Substitutions in a minibinder against (5-formylfuran-3-yl)methyl phosphate synthase

The target, an enzyme from Pseudomonadota or one domain of it: MIDNLKGRRPAFLASVTSAAEASLVLAGGAGVIDCKDPSAGALGALPEAVVREIVEAVSGRLPVSATVGDLPPQPSALVEAVEHMAATGVEIVKVGFFGDDDARPAISALGKAKLGRARLVAVLMADQAPDFDLIPHFAANGFAGVMLDTANKAAGRLPTVLPASELSKFVLLARKSGLMSGLAGSLRLEDIAPLASLGSDVLGFRGALCETGRSSKLDPARVAAVRLEINRVQTIETAREKSVA

The starting design, a 66-residue minibinder: NPYADRAMEMLAERGIDYEEALEALKEILEEAKENLDEEDEFVRGFIEAAKALIKKLAKEVERERQ

The predicted pose of the binder on its target:
Amino acid sequence: MIDNLKGRRPAFLASVTSAAEASLVLAGGAGVIDCKDPSAGALGALPEAVVREIVEAVSGRLPVSATVGDLPPQPSALVEAVEHMAATGVEIVKVGFFGDDDARPAISALGKAKLGRARLVAVLMADQAPDFDLIPHFAANGFAGVMLDTANKAAGRLPTVLPASELSKFVLLARKSGLMSGLAGSLRLEDIAPLASLGSDVLGFRGALCETGRSSKLDPARVAAVRLEINRVQTIETAREKSVA
Amino acid sequence: NPYADRAMEMLAERGIDYEEALEALKEILEEAKENLDEEDEFVRGFIEAAKALIKKLAKEVERERQ
């Protein structure tokens, strides 16, 4: 569950497309395994059968999350999508909020979805003028967390799309609401230390783990490099938290 | 191992302390061996890459001590 992410921050979230990729990042020390199809949009949904194969392969060793696709904010469509994905056995269902339509009816409907043990994580799009006023509404409707990602991967890396002051505000607002916070969006190795210093609970990766781009094969060397940098910043953040406390 | 060479380049570009990286990678490798099926092709692929990287890091740590 999301509570399993309360270890040392930030957790290393790795996006995968198959059970084979899940096995590789599990061995590489990922903290969350994320089911996402990089060819089907920013939050492309993998087929449910493939998600079940990933859940089975991970076999409860790590939290498994899954995205439900780049869907419009229509309440009944989103509820159906998250309920279907929750039935695969993932612990986390990630739902994106795209565009500028009022998301509150969809958020309220999602709060009533039948998810079993699964929890919802909302994803706001950093390149679409994200509405941080929604963060308390996610919390009021039983969401476990909120993440930033990018809708258009050509828009650049998260730190170039939003200034550090906005990223810090996001992390603080999520924490104030009791939500886990995540940062993603074409993150590179060099982004890890600055973003970790903002205190996010999760950093998410796909392209940085791949040989040539987010749709190419995972590269064990890149997985190792990201894991090593995550380990280093986790040590720094743990020491900083102790000196303040 | 071409994965280990690539990883060394990435670590060098970041200026990562090789002794710290070596220690962390050894722990990562031991966790994978203890908790995962080494006969799984992809688990083995990571373990082999990690072993090669450990060897290169250890060589660099010894060189820096001389």

The binder's three helices lay against two mainly helical stretches of the target, Ala20 to Gly29 and Asp219 to Thr235, with Arg61, Leu189 and Glu190 nearby. Nothing was measured in a lab: all structures and outcomes were computed. Each candidate was made from the running best and compared with it.

With L25A, predicted affinity fell sharply. Leu25, in the binder's second helix, had rested against target Leu228, and the alanine variant could not be placed reliably. A methyl group was probably too short to fill that hydrophobic space.

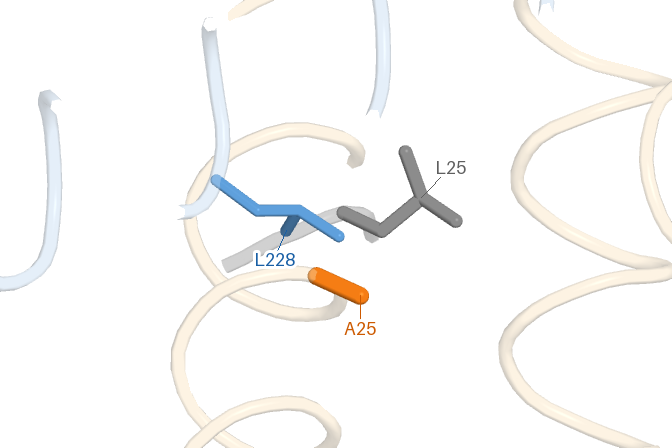
L25A near target Leu228, with the old side chain gray, the new one orange and target residues blue. These views use one predicted model apiece and draw its polar contacts as dashes; the text goes by what most predictions agree on, which may be fewer bonds.

R14Y was strongly disfavored by the calculation. Arg14, in the first helix, had touched target Leu189 and formed a salt bridge with Glu229, despite the like charge of nearby Arg232. The variant's pose was uncertain, but neutral tyrosine could not have kept that bridge.

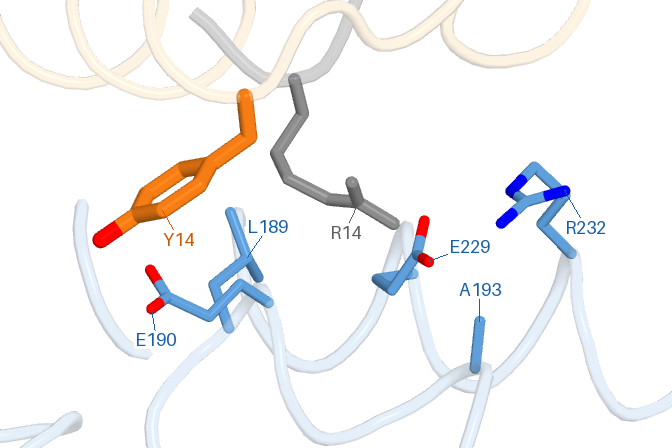
R14Y beside target Leu189, Glu229 and Arg232.

Y3F left predicted affinity about level. Tyr3, in the first helix, had touched target Asp219 and Pro220, while phenylalanine touched Asp219 and Ala221. The hydroxyl seemed dispensable.

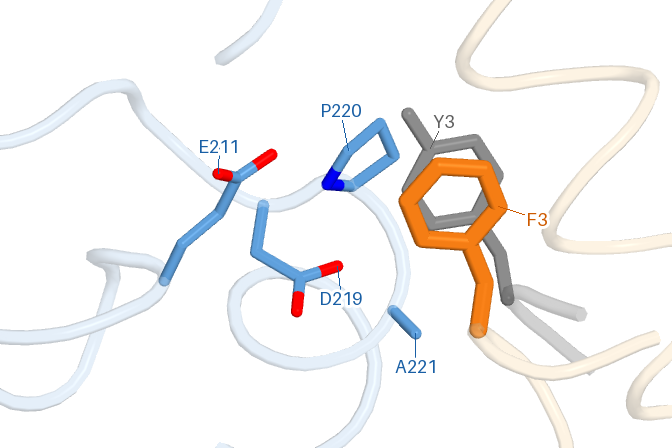
Y3F beside target Asp219, Pro220 and Ala221.

F42L was predicted to destabilize the complex. At this third-helix position, both side chains lay against target Ala20 and Leu24, and binder Tyr3 and Val43 even gained contacts. The contacts did not explain the loss.

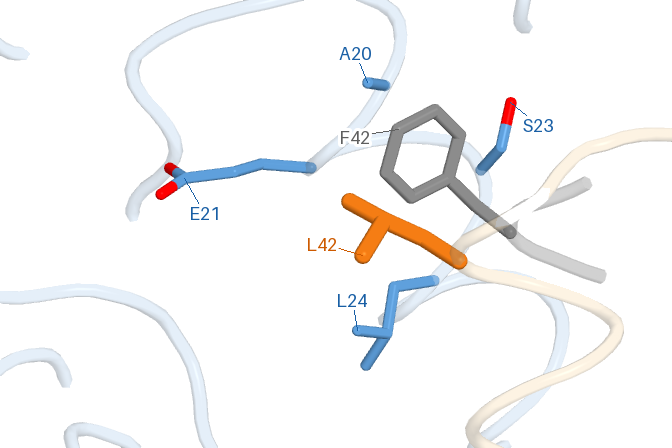
F42L beside target Ala20 and Leu24.

Predicted affinity fell steeply with L25F. The model offered no trustworthy pose to replace leucine's fit against target Leu228. Since alanine had also fared badly, the position appeared to need a particular size and shape, beyond hydrophobicity alone.

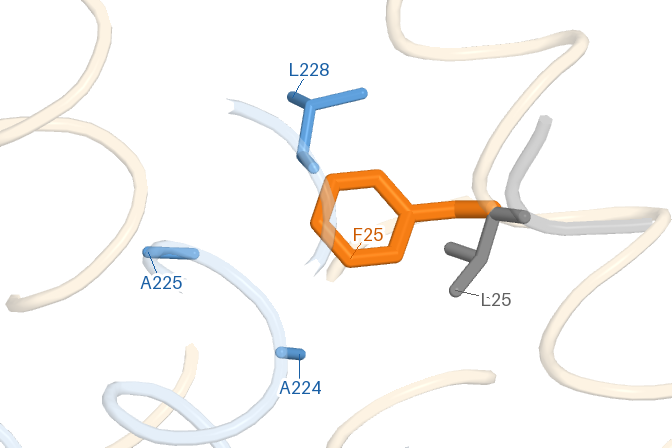
L25F beside target Ala224, Ala225 and Leu228.

The calculation disfavored A7L/E9D, both in the first helix. Ala7 had sat against target Ala221, whereas Glu9 had no consistent partner, and the variant's placement was unreliable. Leucine may have crowded a tight spot, or aspartate weakened the helix; the pair could not separate these explanations.

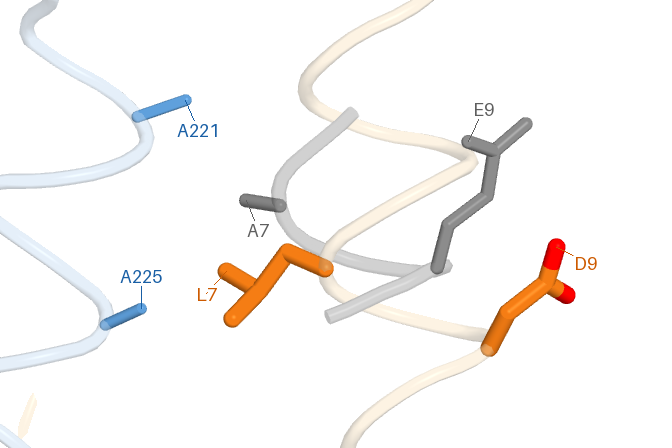
A7L/E9D laid onto the earlier design's pose, near target Ala221 and Ala225.

F46N was predicted to destabilize the complex severely. Phe46, in the third helix, had covered target Ala27, Gly28 and Ala224, whose small size left room for a ring. Asparagine gave no dependable pose, probably being too small and polar for that patch.

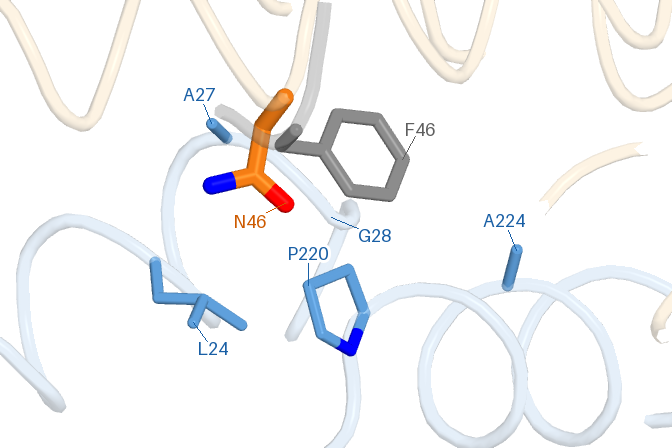
F46N beside target Ala27, Gly28 and Ala224.

With F42E, predicted affinity rose sharply. Glutamate kept phenylalanine's contacts with target Ala20 and Leu24, and binder Tyr3 gained one with Ala221. No new salt bridge accounted for the gain, although the position evidently did not need a hydrophobic ring. This candidate became the running best.

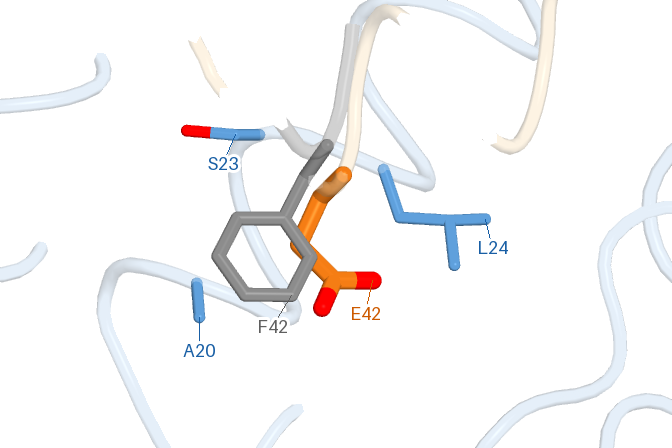
F42E beside target Ala20, Ser23 and Leu24.

M10L made little difference to the calculation. Met10, in the first helix, had reached target Leu189, Arg222 and Ala225, whereas leucine kept only Ala225. The longer reach apparently added little, and methionine stayed.

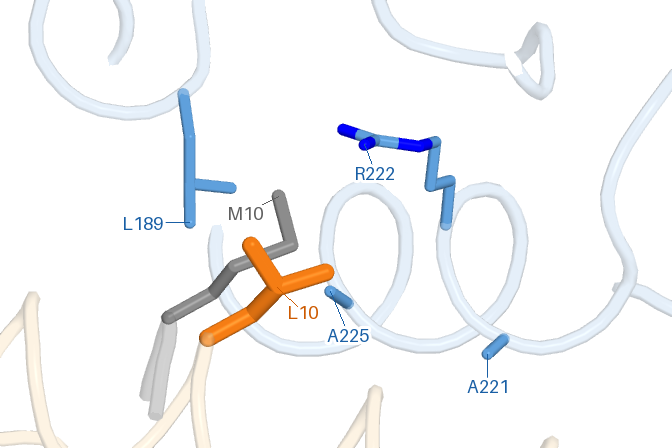
M10L beside target Leu189, Arg222 and Ala225.

Y3N was favored by the calculation and carried forward. Tyr3 had by then hydrogen-bonded to target Glu211 and touched Asp219 and Ala221, while asparagine touched only Asp219. Binder Ala32 and Leu36 also lost contacts, so the interface did not explain the gain. Asparagine often stabilizes the start of a helix, which may have mattered here.

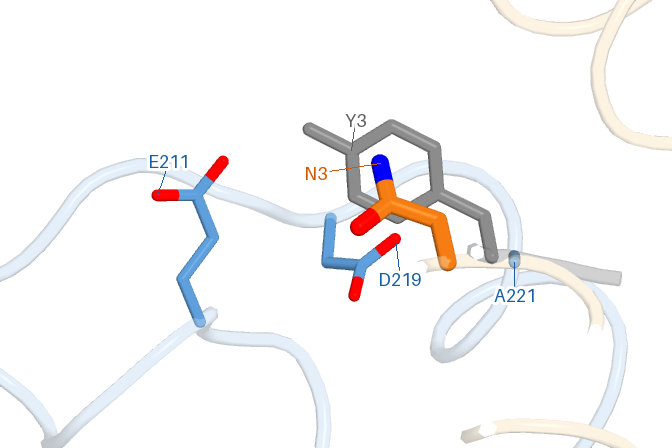
Y3N beside target Glu211, Asp219 and Ala221.

F46H brought a large fall in predicted affinity. Phenylalanine's cover over target Ala27, Gly28 and Ala224 gave way to an uncertain pose. Histidine is aromatic but polar, so together with asparagine it suggested that this patch needed a large, nonpolar side chain.

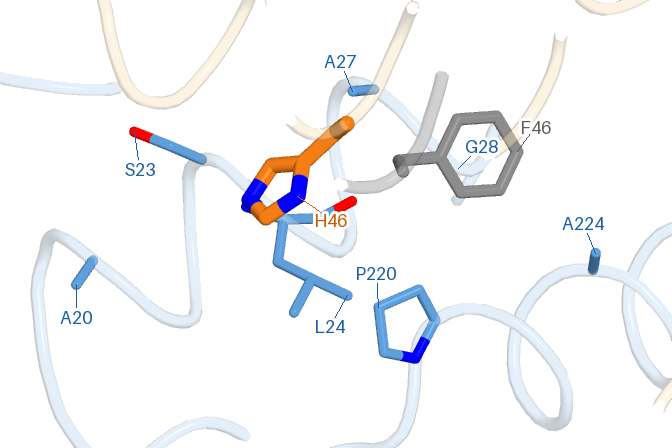
F46H beside target Ala27, Gly28 and Ala224.

Predicted affinity hardly moved with R14K. Lysine kept the salt bridge to target Glu229 and the contact with Leu189, and also touched Glu190, while binder Leu11 lost touch with Leu228. Either long, positive side chain seemed to serve, and arginine was retained.

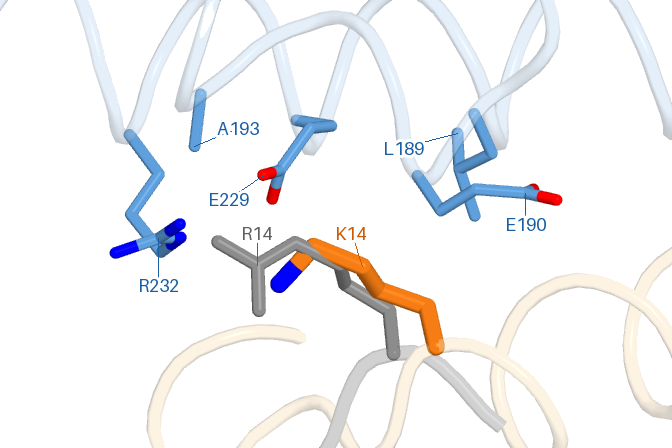
R14K beside target Leu189, Glu190 and Glu229.

A21K, in the second helix, was predicted to destabilize the complex greatly. Both side chains only grazed target Leu228, so the contacts gave no clear cause. A long cation may have been unwelcome near that leucine and the positive Arg232.

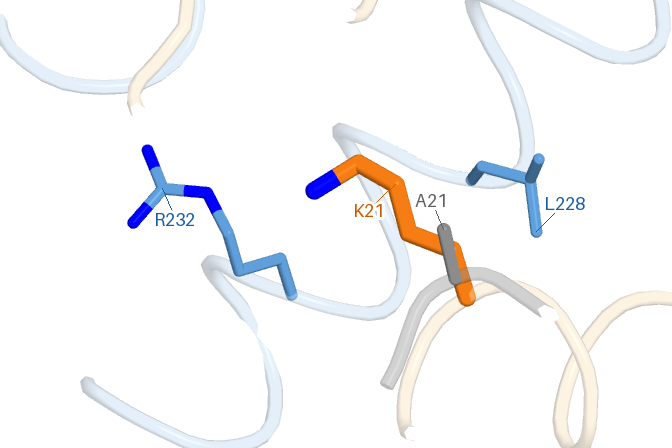
A21K beside target Leu228 and Arg232.

I28L/N35E, both in the second helix, was predicted to stabilize the complex and became the running best. Ile28 had leaned on target Arg227, whereas Leu28 lay against Gly28. Asn35 no longer had a regular partner, and Glu35 just brushed target Arg61, whose charge it complemented. Binder Leu36 regained Arg61, while Leu25 lost its contact with Leu228. Neither substitution could be credited alone.

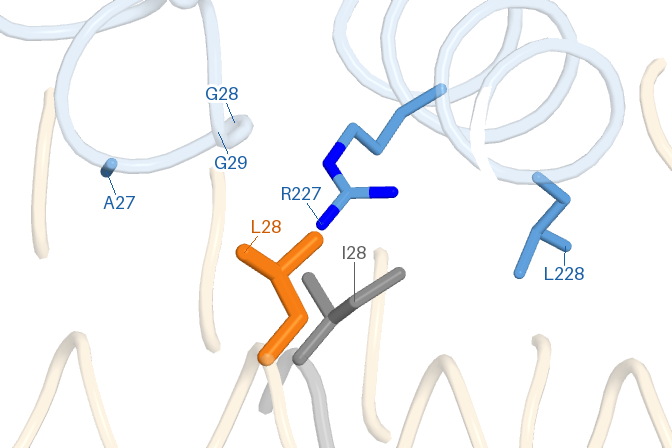
The I28L substitution beside target Gly28 and Arg227.

On this background, R14Y made predicted affinity fall steeply. Tyrosine kept arginine's contacts with target Leu189 and Glu190 and hydrogen-bonded to Glu229 and Arg232, while binder Leu25 regained Leu228. The salt bridge was gone, however. Set beside the tolerated lysine, this implied that positive charge mattered more than added contacts.

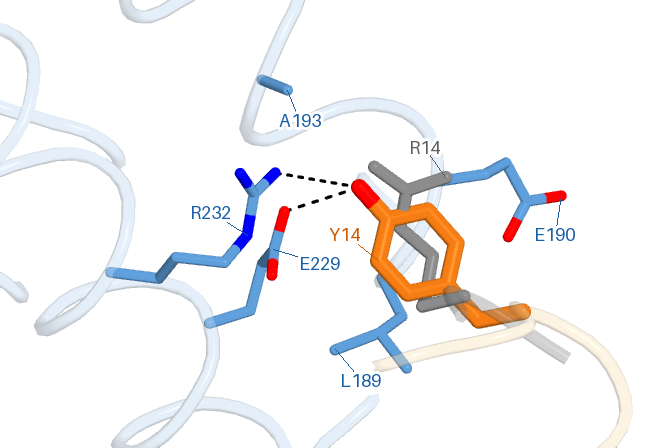
R14Y beside target Glu190, Glu229 and Arg232.

Predicted affinity rose with A49M, which joined the running best. Both side chains at this third-helix position touched target Pro220, but the longer, flexible methionine plausibly covered its nonpolar ring better. Elsewhere, binder Arg6 and Met10 gained Ala221, Ala24 gained Asn231, and Arg6 moved away from the like charge of Arg222. Binder Leu11 lost Ala225 and Phe46 lost Pro220.

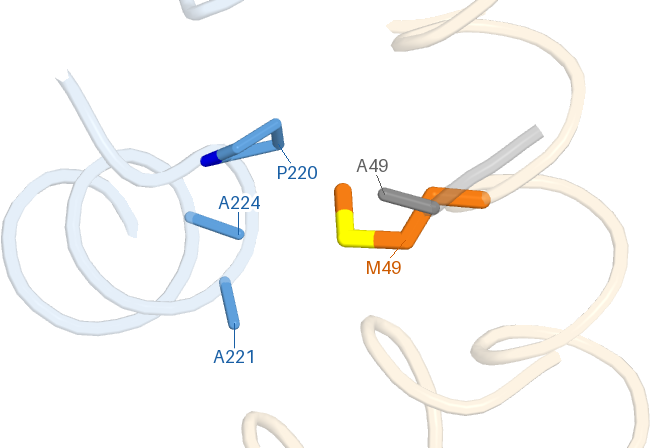
A49M beside target Pro220, Ala221 and Ala224.

L11I, in the first helix, was roughly neutral in the calculation and was not kept. Isoleucine touched target Leu228 as leucine had, and new contacts from binder Ile16 to Glu229 and Ala21 to Leu228 brought no evident benefit. Either branched hydrophobe seemed adequate.

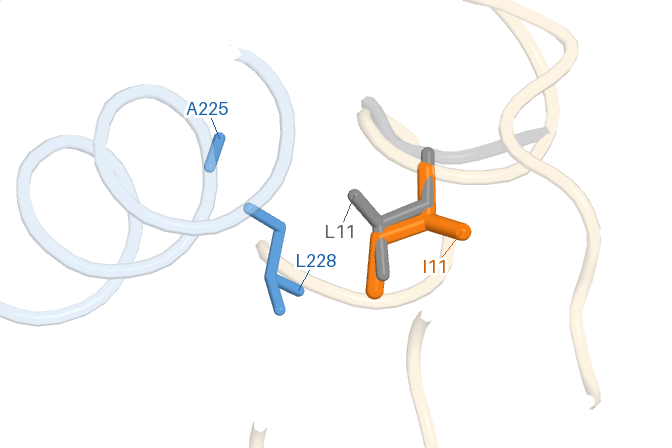
L11I beside target Ala225 and Leu228.

E42P left predicted affinity essentially unchanged, so glutamate stayed. Proline met the same target residues, Ala20, Ser23 and Leu24, while binder Val43 gained Ser23 and Arg14 lost Glu190. Negative charge was therefore unlikely to explain glutamate's advantage. Both residues suit a helix's first turn and are less hydrophobic than phenylalanine or leucine, offering a possible common reason.

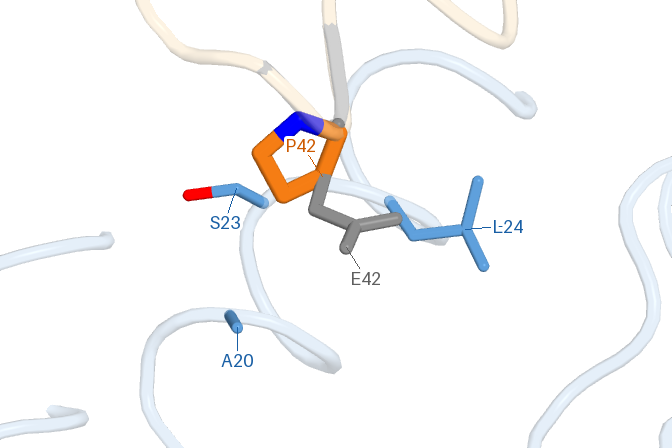
E42P beside target Ala20, Ser23 and Leu24.

The best design overall carried Y3N/I28L/N35E/F42E/A49M, with a confidently modelled interface and a predicted affinity far above the start: NPNADRAMEMLAERGIDYEEALEALKELLEEAKEELDEEDEEVRGFIEMAKALIKKLAKEVERERQ

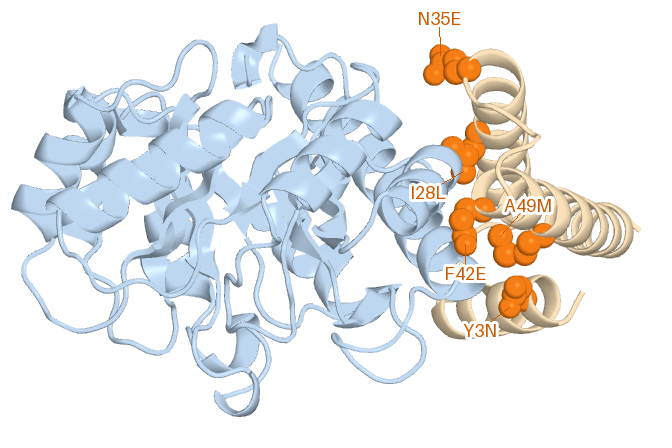
The final complex, with the target pale blue, the binder pale orange and side chains that differ from the start as orange spheres.

For this target, the predictions favored a nonpolar core with charged partners around it. Binder position 46 needed phenylalanine over target Ala27, Gly28 and Ala224, and position 49 did better with methionine against Pro220. Near target Leu228, position 11 accepted leucine or isoleucine, while position 25 preferred leucine to smaller or larger residues, even though its direct contact came and went. Position 14 needed arginine or lysine facing target Glu229. Binder Arg6 also paired with Asp219, though it was never varied.

The calculation also preferred glutamate or proline at binder position 42, asparagine at 3, and Leu28 with Glu35 as a pair. It argued against polar residues at 46, tyrosine at 14, lysine at 21, phenylalanine or leucine at 42, and Leu7 combined with Asp9. Additional contacts alone were a poor guide to predicted affinity.